A nanobody against an Asp23/Gls24 family protein

How does a binder grip a helix that offers so little to hold? Our target, an Asp23/Gls24 family envelope stress response protein from Actinomycetes, presents a face rich in alanine, with an acidic loop at one end and strands carrying histidine and arginine nearby. A nanobody has to cover small nonpolar side chains while accommodating the charges around them.

Target sequence: MSSDEAPDQAEAVATAVLAVPGVHSLHAGLLGEAATYLPGRRVNGVRLGADDCEVHVVLAWDVPVLETADRVRVAVEPLVAGPVHVTVEDLAPQADQP

Starting nanobody: DVQLVESGGGLVHPGGSLRLSCAASGRTFSIIIMGWFRQAPGKDREFVAAIIRSVGIPYYADSVQGRFTISRDNDKNSVYLQMNSLKPEDTAVYYCAAPSEVIKVTDAEKYSYWGRGTQVTVSS

Predicted starting complex, target first:
């Protein structure tokens, strides 16, 4: 089974971002512009450009924002070839809280 | 559509080791992540480890970090959990699981496919 194709890359990036402590969720942007579109589905918060990768996140409000964003960048770097740009779109009151 | 079968459980003394296996079959090309959860009697299901299949990047619960190692063999559609330095509190039924979409790896309720589980007992 082939394992290194481009559709897998967006989903791998999204998974890695969501695994970083302090990340609440991925954010597709107001118009869905920060997303990767796949057959029958969408990966929010990841845009794979020709030369770069954008990730857009919502962070827990009580985390160190700059350090957490840097951890996101570091987590994504081994998955993509170019620079990784992290945008913090919003803060949430508590990570994964009802 | 996707079936997961665990094996390798058993009885072991504290400090011992076990290696669990999970074989996936069916529509396996759609599996992004494979994970391990465990459930002790009377407790909620607990995240143990997960791996991103395409790139082999692992994630671990704090309680097992440094003692357990998850790995994968994509040719066999399988993942493995090497459990070292086992403690009585590791006693549980261990389940293999996979989601149908991108999720936070620790969110058990978001996983779509589950195996039947394999018992691990660590007893002096």
């Amino acid at each position: 089974m082939s394992s290194d194709e481009a559709p897998d890359q967006a989903e791998a990036v999204a998974t890695a971002v969501l695994a970083v402590p302090g990340v609440h969720s991925l954010h597709a942007g107001l118009l869905g512009e920060a997303a990767t579109y796949l057959p029958g589905r969408r990966v929010n918060g990841v845009r794979l450009g020709a030369d770069d990768c954008e990730v857009h996140v919502v962070l827990a409000w009580d985390v160190p924002v700059l350090e957490t964003a840097d951890r996101v960048r570091v987590a994504v770097e081994p998955l993509v070839a170019g620079p990784v740009h992290v945008t913090v779109e919003d803060l949430a009151p508590q990570a994964d809280q009802p | 559509d996707v079936q997961l079968v665990e094996s390798g459980g058993g009885l072991v003394h504290p400090g011992g080791s076990l290696r669990l296996s999970c074989a996936a079959s069916g529509r396996t090309f759609s599996i992004i992540i494979m994970g391990w959860f465990r459930q002790a009697p009377g407790k909620d299901r607990e995240f143990v480890a997960a791996i991103i299949r395409s790139v082999g990047i692992p994630y671990y619960a704090d309680s097992v970090q440094g003692r357990f190692t998850i790995s994968r063999d994509n040719d066999k559609n399988s993942v493995y959990l090497q459990m070292n330095s086992l403690k009585p509190e590791d006693t549980a039924v261990y389940y293999c699981a996979a989601p149908s979409e991108v999720i936070k790896v620790t969110d058990a309720e978001k996983y779509s496919y589950w195996g039947r589980g394999t018992q691990v007992t660590v007893s002096s």

Numbering runs sequentially along each chain and follows no antibody scheme. Every structure and outcome here is computed, so each verdict reflects a modelled interface rather than an experiment.

At the start, the binder's CDR1 sets Ile32 against the target's Glu11 and Ile33 against its Thr15. In CDR2, Ile52 covers the target's Ala12 and Thr15, Ser54 lies by its Asp8, Val55 and Ile57 meet its Leu79, and Tyr59 rests on its Ala19. In CDR3, Val102 contacts the target's Glu11 and Ala14, and Lys104 reaches its Leu18 and Val23. Each design adds mutations to the running best, initially this nanobody.

Design 1. Ile52→Tyr with Lys104→Arg ranks far worse. The model cannot place the binder reliably, so we have no new contacts to read. A large phenol may fit poorly where isoleucine lies against the target's Ala12 and Thr15, but this pair cannot separate the two mutations.

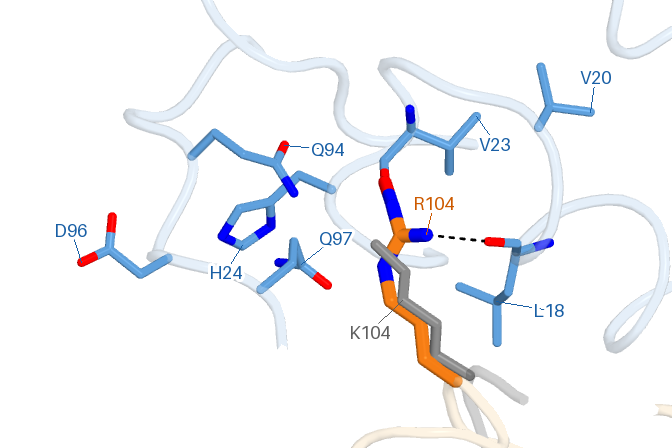
Lys104→Arg near the target's Leu18, Val23 and His24, with the old side chain gray, the new one orange and target residues blue. Each close-up shows one of several predicted models, with close polar atoms joined by dashes; a bond that most other predictions lack is treated as absent in the text.

Design 2. With Ser30→His, predicted affinity increases. The CDR1 serine has no lasting contact, whereas histidine leans against the target's Arg41 and hydrogen-bonds to it. Longer reach and a ring nitrogen able to accept a hydrogen bond plausibly explain the gain. His30 joins the running best.

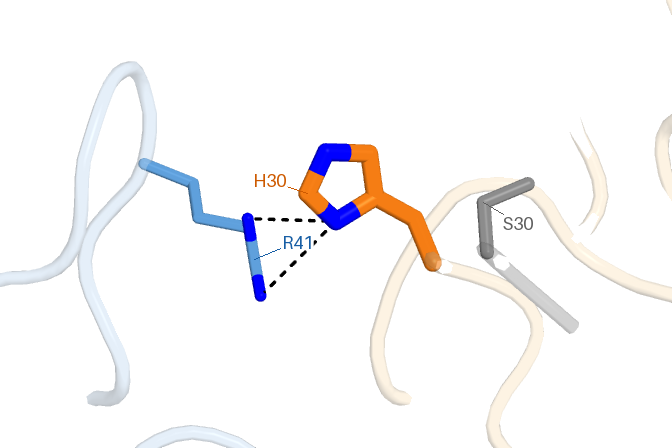
Ser30→His beside the target's Arg41.

Design 3. Ser54→Arg underperforms badly in silico. Serine only grazes the target's Asp8 and Ala12, and the arginine variant has no dependable placement. A positive charge looks reasonable beside an acidic loop, and the contacts do not explain the loss in this background.

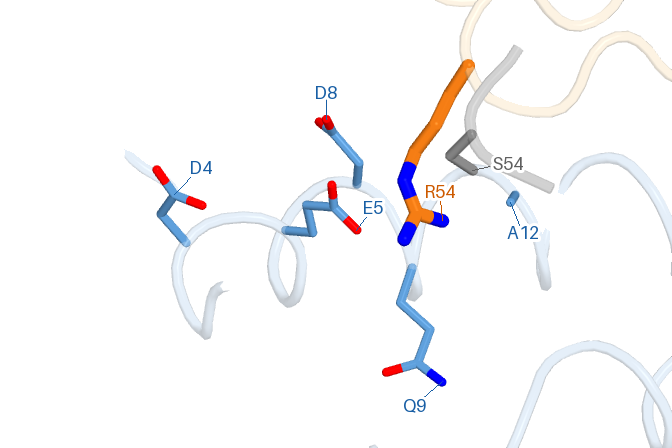
Ser54→Arg with the target's Asp4, Glu5, Asp8, Gln9 and Ala12.

Design 4. Tyr59→Lys sharply decreases predicted affinity. The tyrosine covers the target's Ala19, and with lysine the binding mode becomes uncertain. A broad ring probably suits that methyl group better than a flexible, charged chain does.

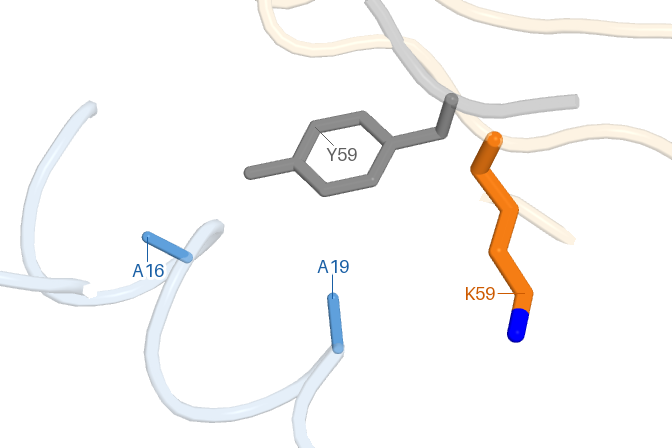
Tyr59→Lys near the target's Ala16 and Ala19.

Design 5. Together, Ile52→His, Val102→Pro and Ile103→Arg rank much worse, and no trustworthy complex emerges. The old side chains are all nonpolar: Ile52 and Val102 sit on the target's helix, while Ile103 skims its Thr15 and Leu18. Added polarity or a constrained CDR3 backbone could each be responsible.

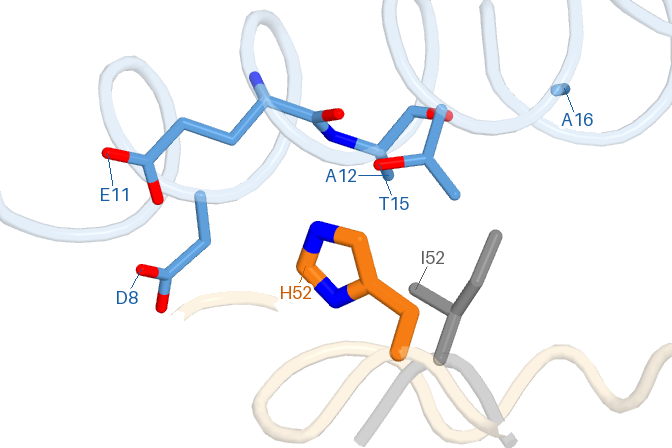
Ile52→His with the target's Asp8, Glu11, Ala12, Thr15 and Ala16.

Design 6. Ile32→Pro underperforms in silico. Proline still touches the target's Glu11, but the binder shifts: Val55 leaves the target's Leu79 for its Ala12, and Val102 picks up its Thr15. Proline may reshape CDR1 enough to disturb distant packing, so keeping the local contact is insufficient.

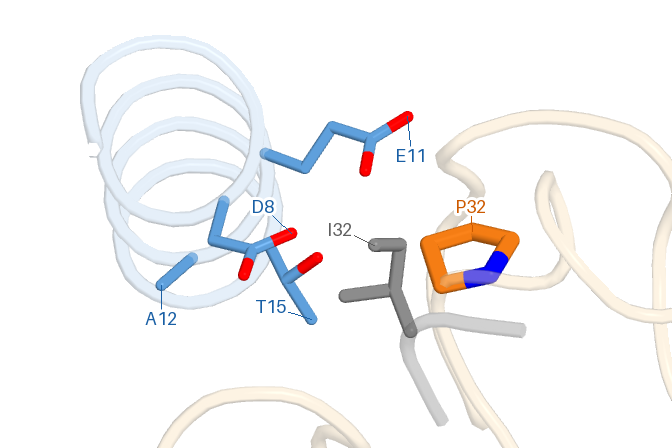
Ile32→Pro with the target's Asp8, Glu11, Ala12 and Thr15.

Design 7. Predicted affinity decreases steeply with Ile33→Met, Ser54→Tyr and Ile57→Thr, and the model settles on no clear arrangement. This set alters the binder's contact with the target's Thr15, adds bulk near its Asp8, and puts a smaller, more polar residue by its Leu79. We cannot apportion the loss.

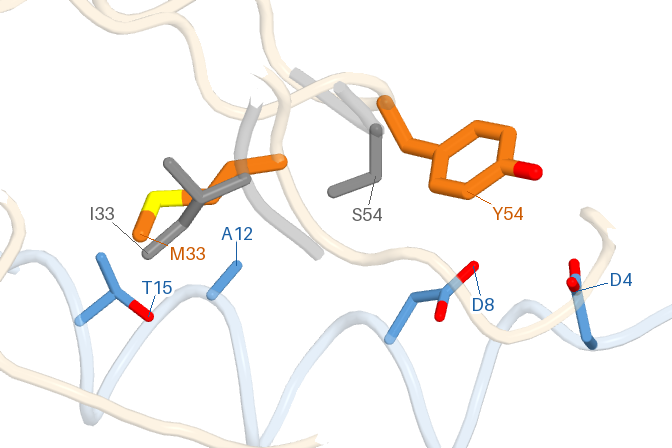
Ser54→Tyr and Ile33→Met with the target's Asp4, Asp8, Ala12 and Thr15.

Design 8. Ile52→Pro ranks far worse on its own, leaving no credible docking. Isoleucine spans the target's Ala12 and Thr15, on neighbouring helical turns. Proline has less reach and no backbone NH, so it may spoil both that fit and the shape of CDR2.

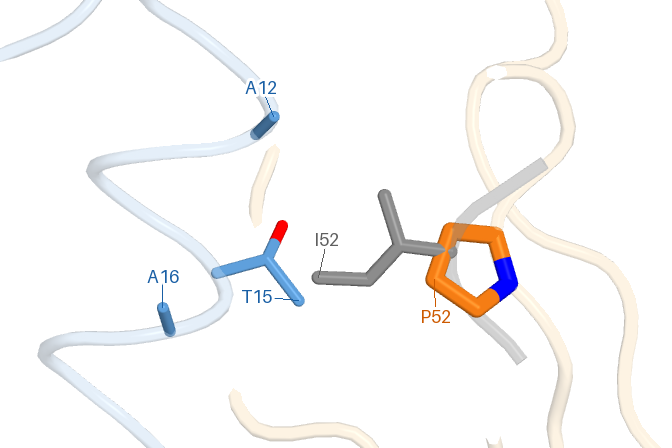
Ile52→Pro facing the target's Ala12, Thr15 and Ala16.

Design 9. The CDR1 trio Phe29→Arg, His30→Trp and Ile32→Asn ranks worse. Arg29 reaches the target's Met1, where phenylalanine brushed its Asp4, and Val55 gains its Ala12. However, Trp30 loses the hydrogen bond to the target's Arg41, and Asn32 only skims its Asp8 and Glu11. The weakened contacts seem to outweigh the new ones.

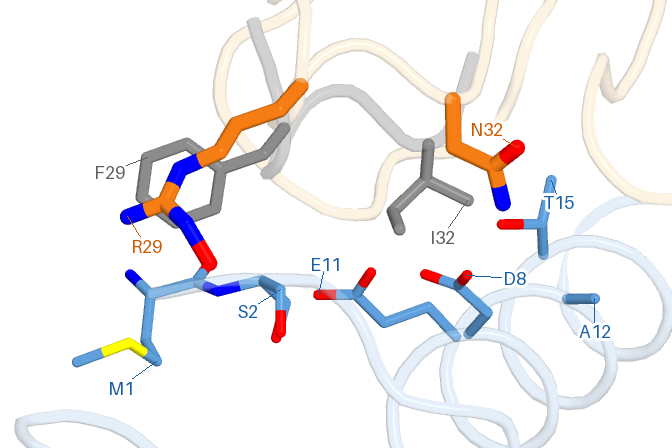
Ile32→Asn and Phe29→Arg with the target's Met1, Ser2, Asp8, Glu11, Ala12 and Thr15.

Design 10. Phe29→Tyr, Ile32→Val and Ile103→Met underperform by a wide margin, with no reliable complex. Each mutation looks mild, and only Ile32 had a firm contact, with the target's Glu11. Shortening it might matter, but the contacts leave a loss this large unexplained.

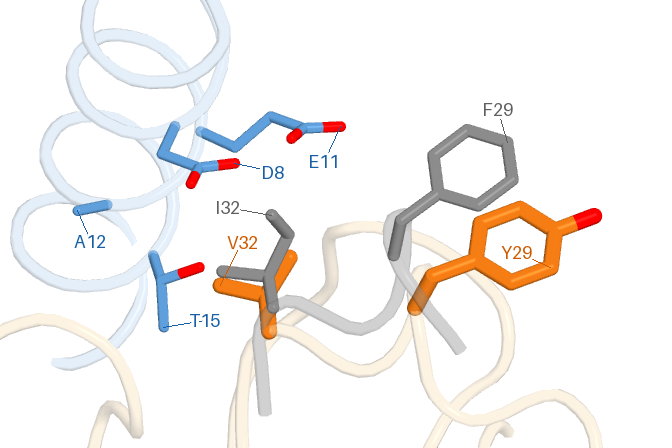
Ile32→Val and Phe29→Tyr with the target's Asp8, Glu11, Ala12 and Thr15.

Design 11. Lys104→Arg, now alone, outperforms the running best in silico. Lysine lies along the target's Leu18 and hydrogen-bonds to the backbone of its Val23. Arginine bonds to the backbone of the target's Leu18, Val23 and His24, probably because its flat guanidinium can donate in several directions. We keep Arg104. This points to Tyr52 as the liability in design 1, although that design also lacked His30.

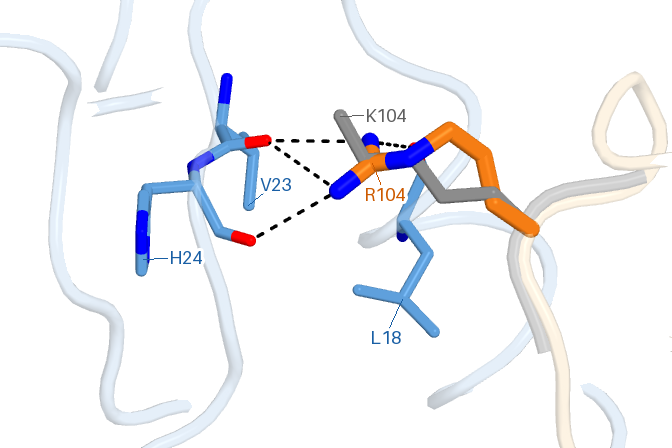
Lys104→Arg with the target's Leu18, Val23 and His24.

Design 12. Combining Ile32→Val, Ile52→Met and Tyr59→Asn greatly decreases predicted affinity, and the binder's position is unresolved. The original residues cover the target's helix from Glu11 to Ala19. Trimming or reshaping them together plausibly loosens that fit, though no mutation is isolated.

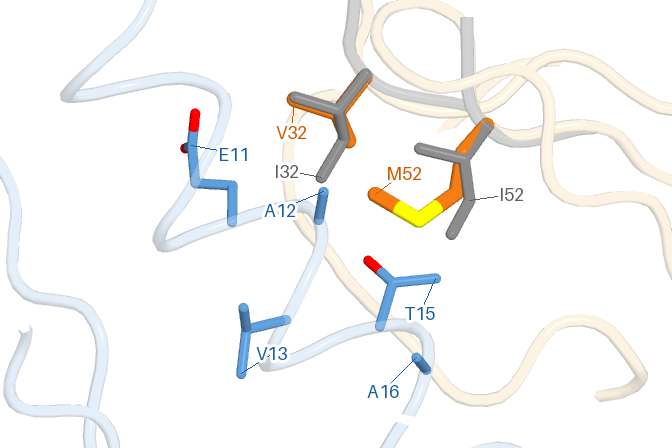
Ile52→Met and Ile32→Val, laid onto the earlier design's pose, with the target's Glu11, Ala12, Val13, Thr15 and Ala16.

Design 13. Ile103→Leu ranks far worse and yields no convincing binding mode. Isoleucine has only glancing contact with the target's Thr15 and Leu18, which does not account for such a drop. Perhaps its branching next to the backbone helps hold CDR3 in shape.

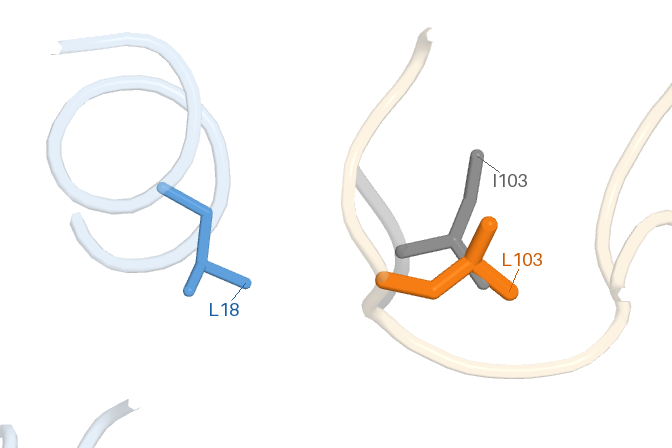
Ile103→Leu near the target's Leu18.

Design 14. Predicted affinity increases with Phe29→Leu and Ile33→Leu. Phe29 had no persistent partner, but Leu29 nestles against the target's Asp4, Glu5 and Ala6. As the binder shifts, the backbones of Thr28, Leu29 and His30 hydrogen-bond to that Asp4, and Arg27 touches it too. Meanwhile Leu33 loosens on the target's Thr15, Ile32 leaves its Glu11, and Ile52 leaves its Ala12. Engaging the acidic loop apparently repays those losses, and both mutations carry forward without separate credit.

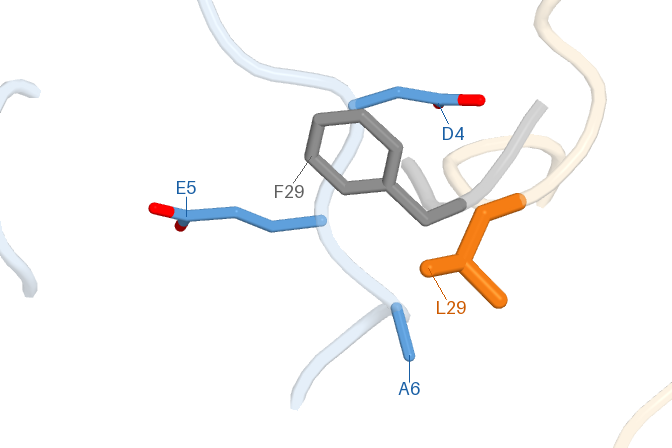
Phe29→Leu with the target's Asp4, Glu5 and Ala6.

Design 15. Leu29→Asp, His30→Ser and Arg104→Lys rank much worse. CDR1 lets go of the target's Asp4, perhaps partly because Asp29 brings negative charge toward an acidic loop. Of the hydrogen bonds at position 104, lysine keeps only that to the target's Val23. Ile32 trades the target's Pro7 for its Glu11 and Ile52 regains its Ala12, without rescuing the design.

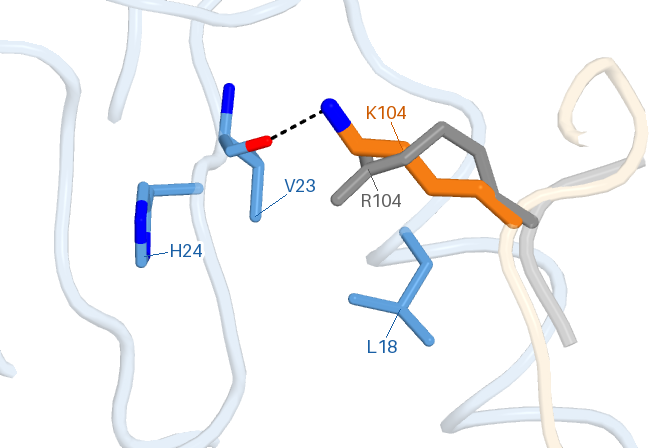
Arg104→Lys with the target's Leu18, Val23 and His24.

Design 16. His30→Arg, Ser54→Arg and Pro99→Ala outperform the running best in silico and are retained. Where Ser54 grazed the target's Ala12, Arg54 lies along its Asp8, Gln9 and Ala12, hydrogen-bonding to Gln9 and the Pro7 backbone. Arg30 contacts the target's Glu5 and Arg41, despite the like charge of the latter. CDR1 gives up its bonds to the target's Asp4, but Ile32 recovers its Glu11 and Ile52 adds its Ala12 and Ala16. Ala99, like the proline, makes no regular contact. Since Ser54→Arg lost ground in design 3, its value probably depends on the surrounding mutations.

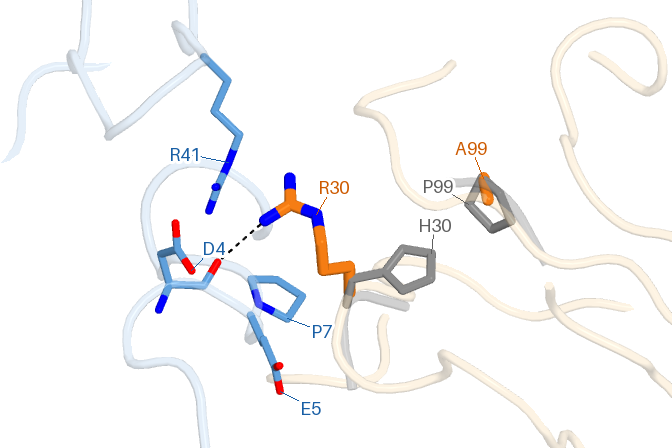
His30→Arg and Pro99→Ala with the target's Asp4, Glu5, Pro7 and Arg41.

Design 16 is the best overall, ranking far better than the start with a confidently predicted interface. It carries Phe29→Leu, Ser30→Arg, Ile33→Leu, Ser54→Arg, Pro99→Ala and Lys104→Arg.

Final nanobody: DVQLVESGGGLVHPGGSLRLSCAASGRTLRIILMGWFRQAPGKDREFVAAIIRRVGIPYYADSVQGRFTISRDNDKNSVYLQMNSLKPEDTAVYYCAAASEVIRVTDAEKYSYWGRGTQVTVSS

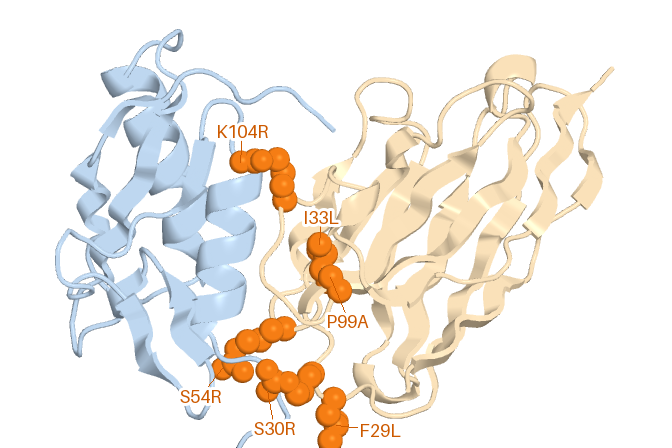
The whole final complex, with the target pale blue, the binder pale orange and side chains that differ from the start as orange spheres.

So what does this target want? The predictions favor a nonpolar cover over its helix, supplied by the binder's Ile32, Leu33, Ile52, Tyr59 and Val102, with Val55 and Ile57 against the target's Leu79. At the edges, they favor longer hydrogen-bonding side chains. The clearest cases are the binder's Arg104, facing exposed target backbone, and histidine over serine at position 30. The binder's Leu29, Arg30 and Arg54 suit the acidic end, though their support comes only from combinations.

The predictions disfavor proline at binder positions 32 and 52, lysine at 59, and even leucine at 103. Every design that replaces Ile32, Ile52, Tyr59 or Ile103 ranks worse, often with other mutations sharing the blame. They therefore favor preserving that core and exploring its rim, judging each mutation in the company of its neighbours.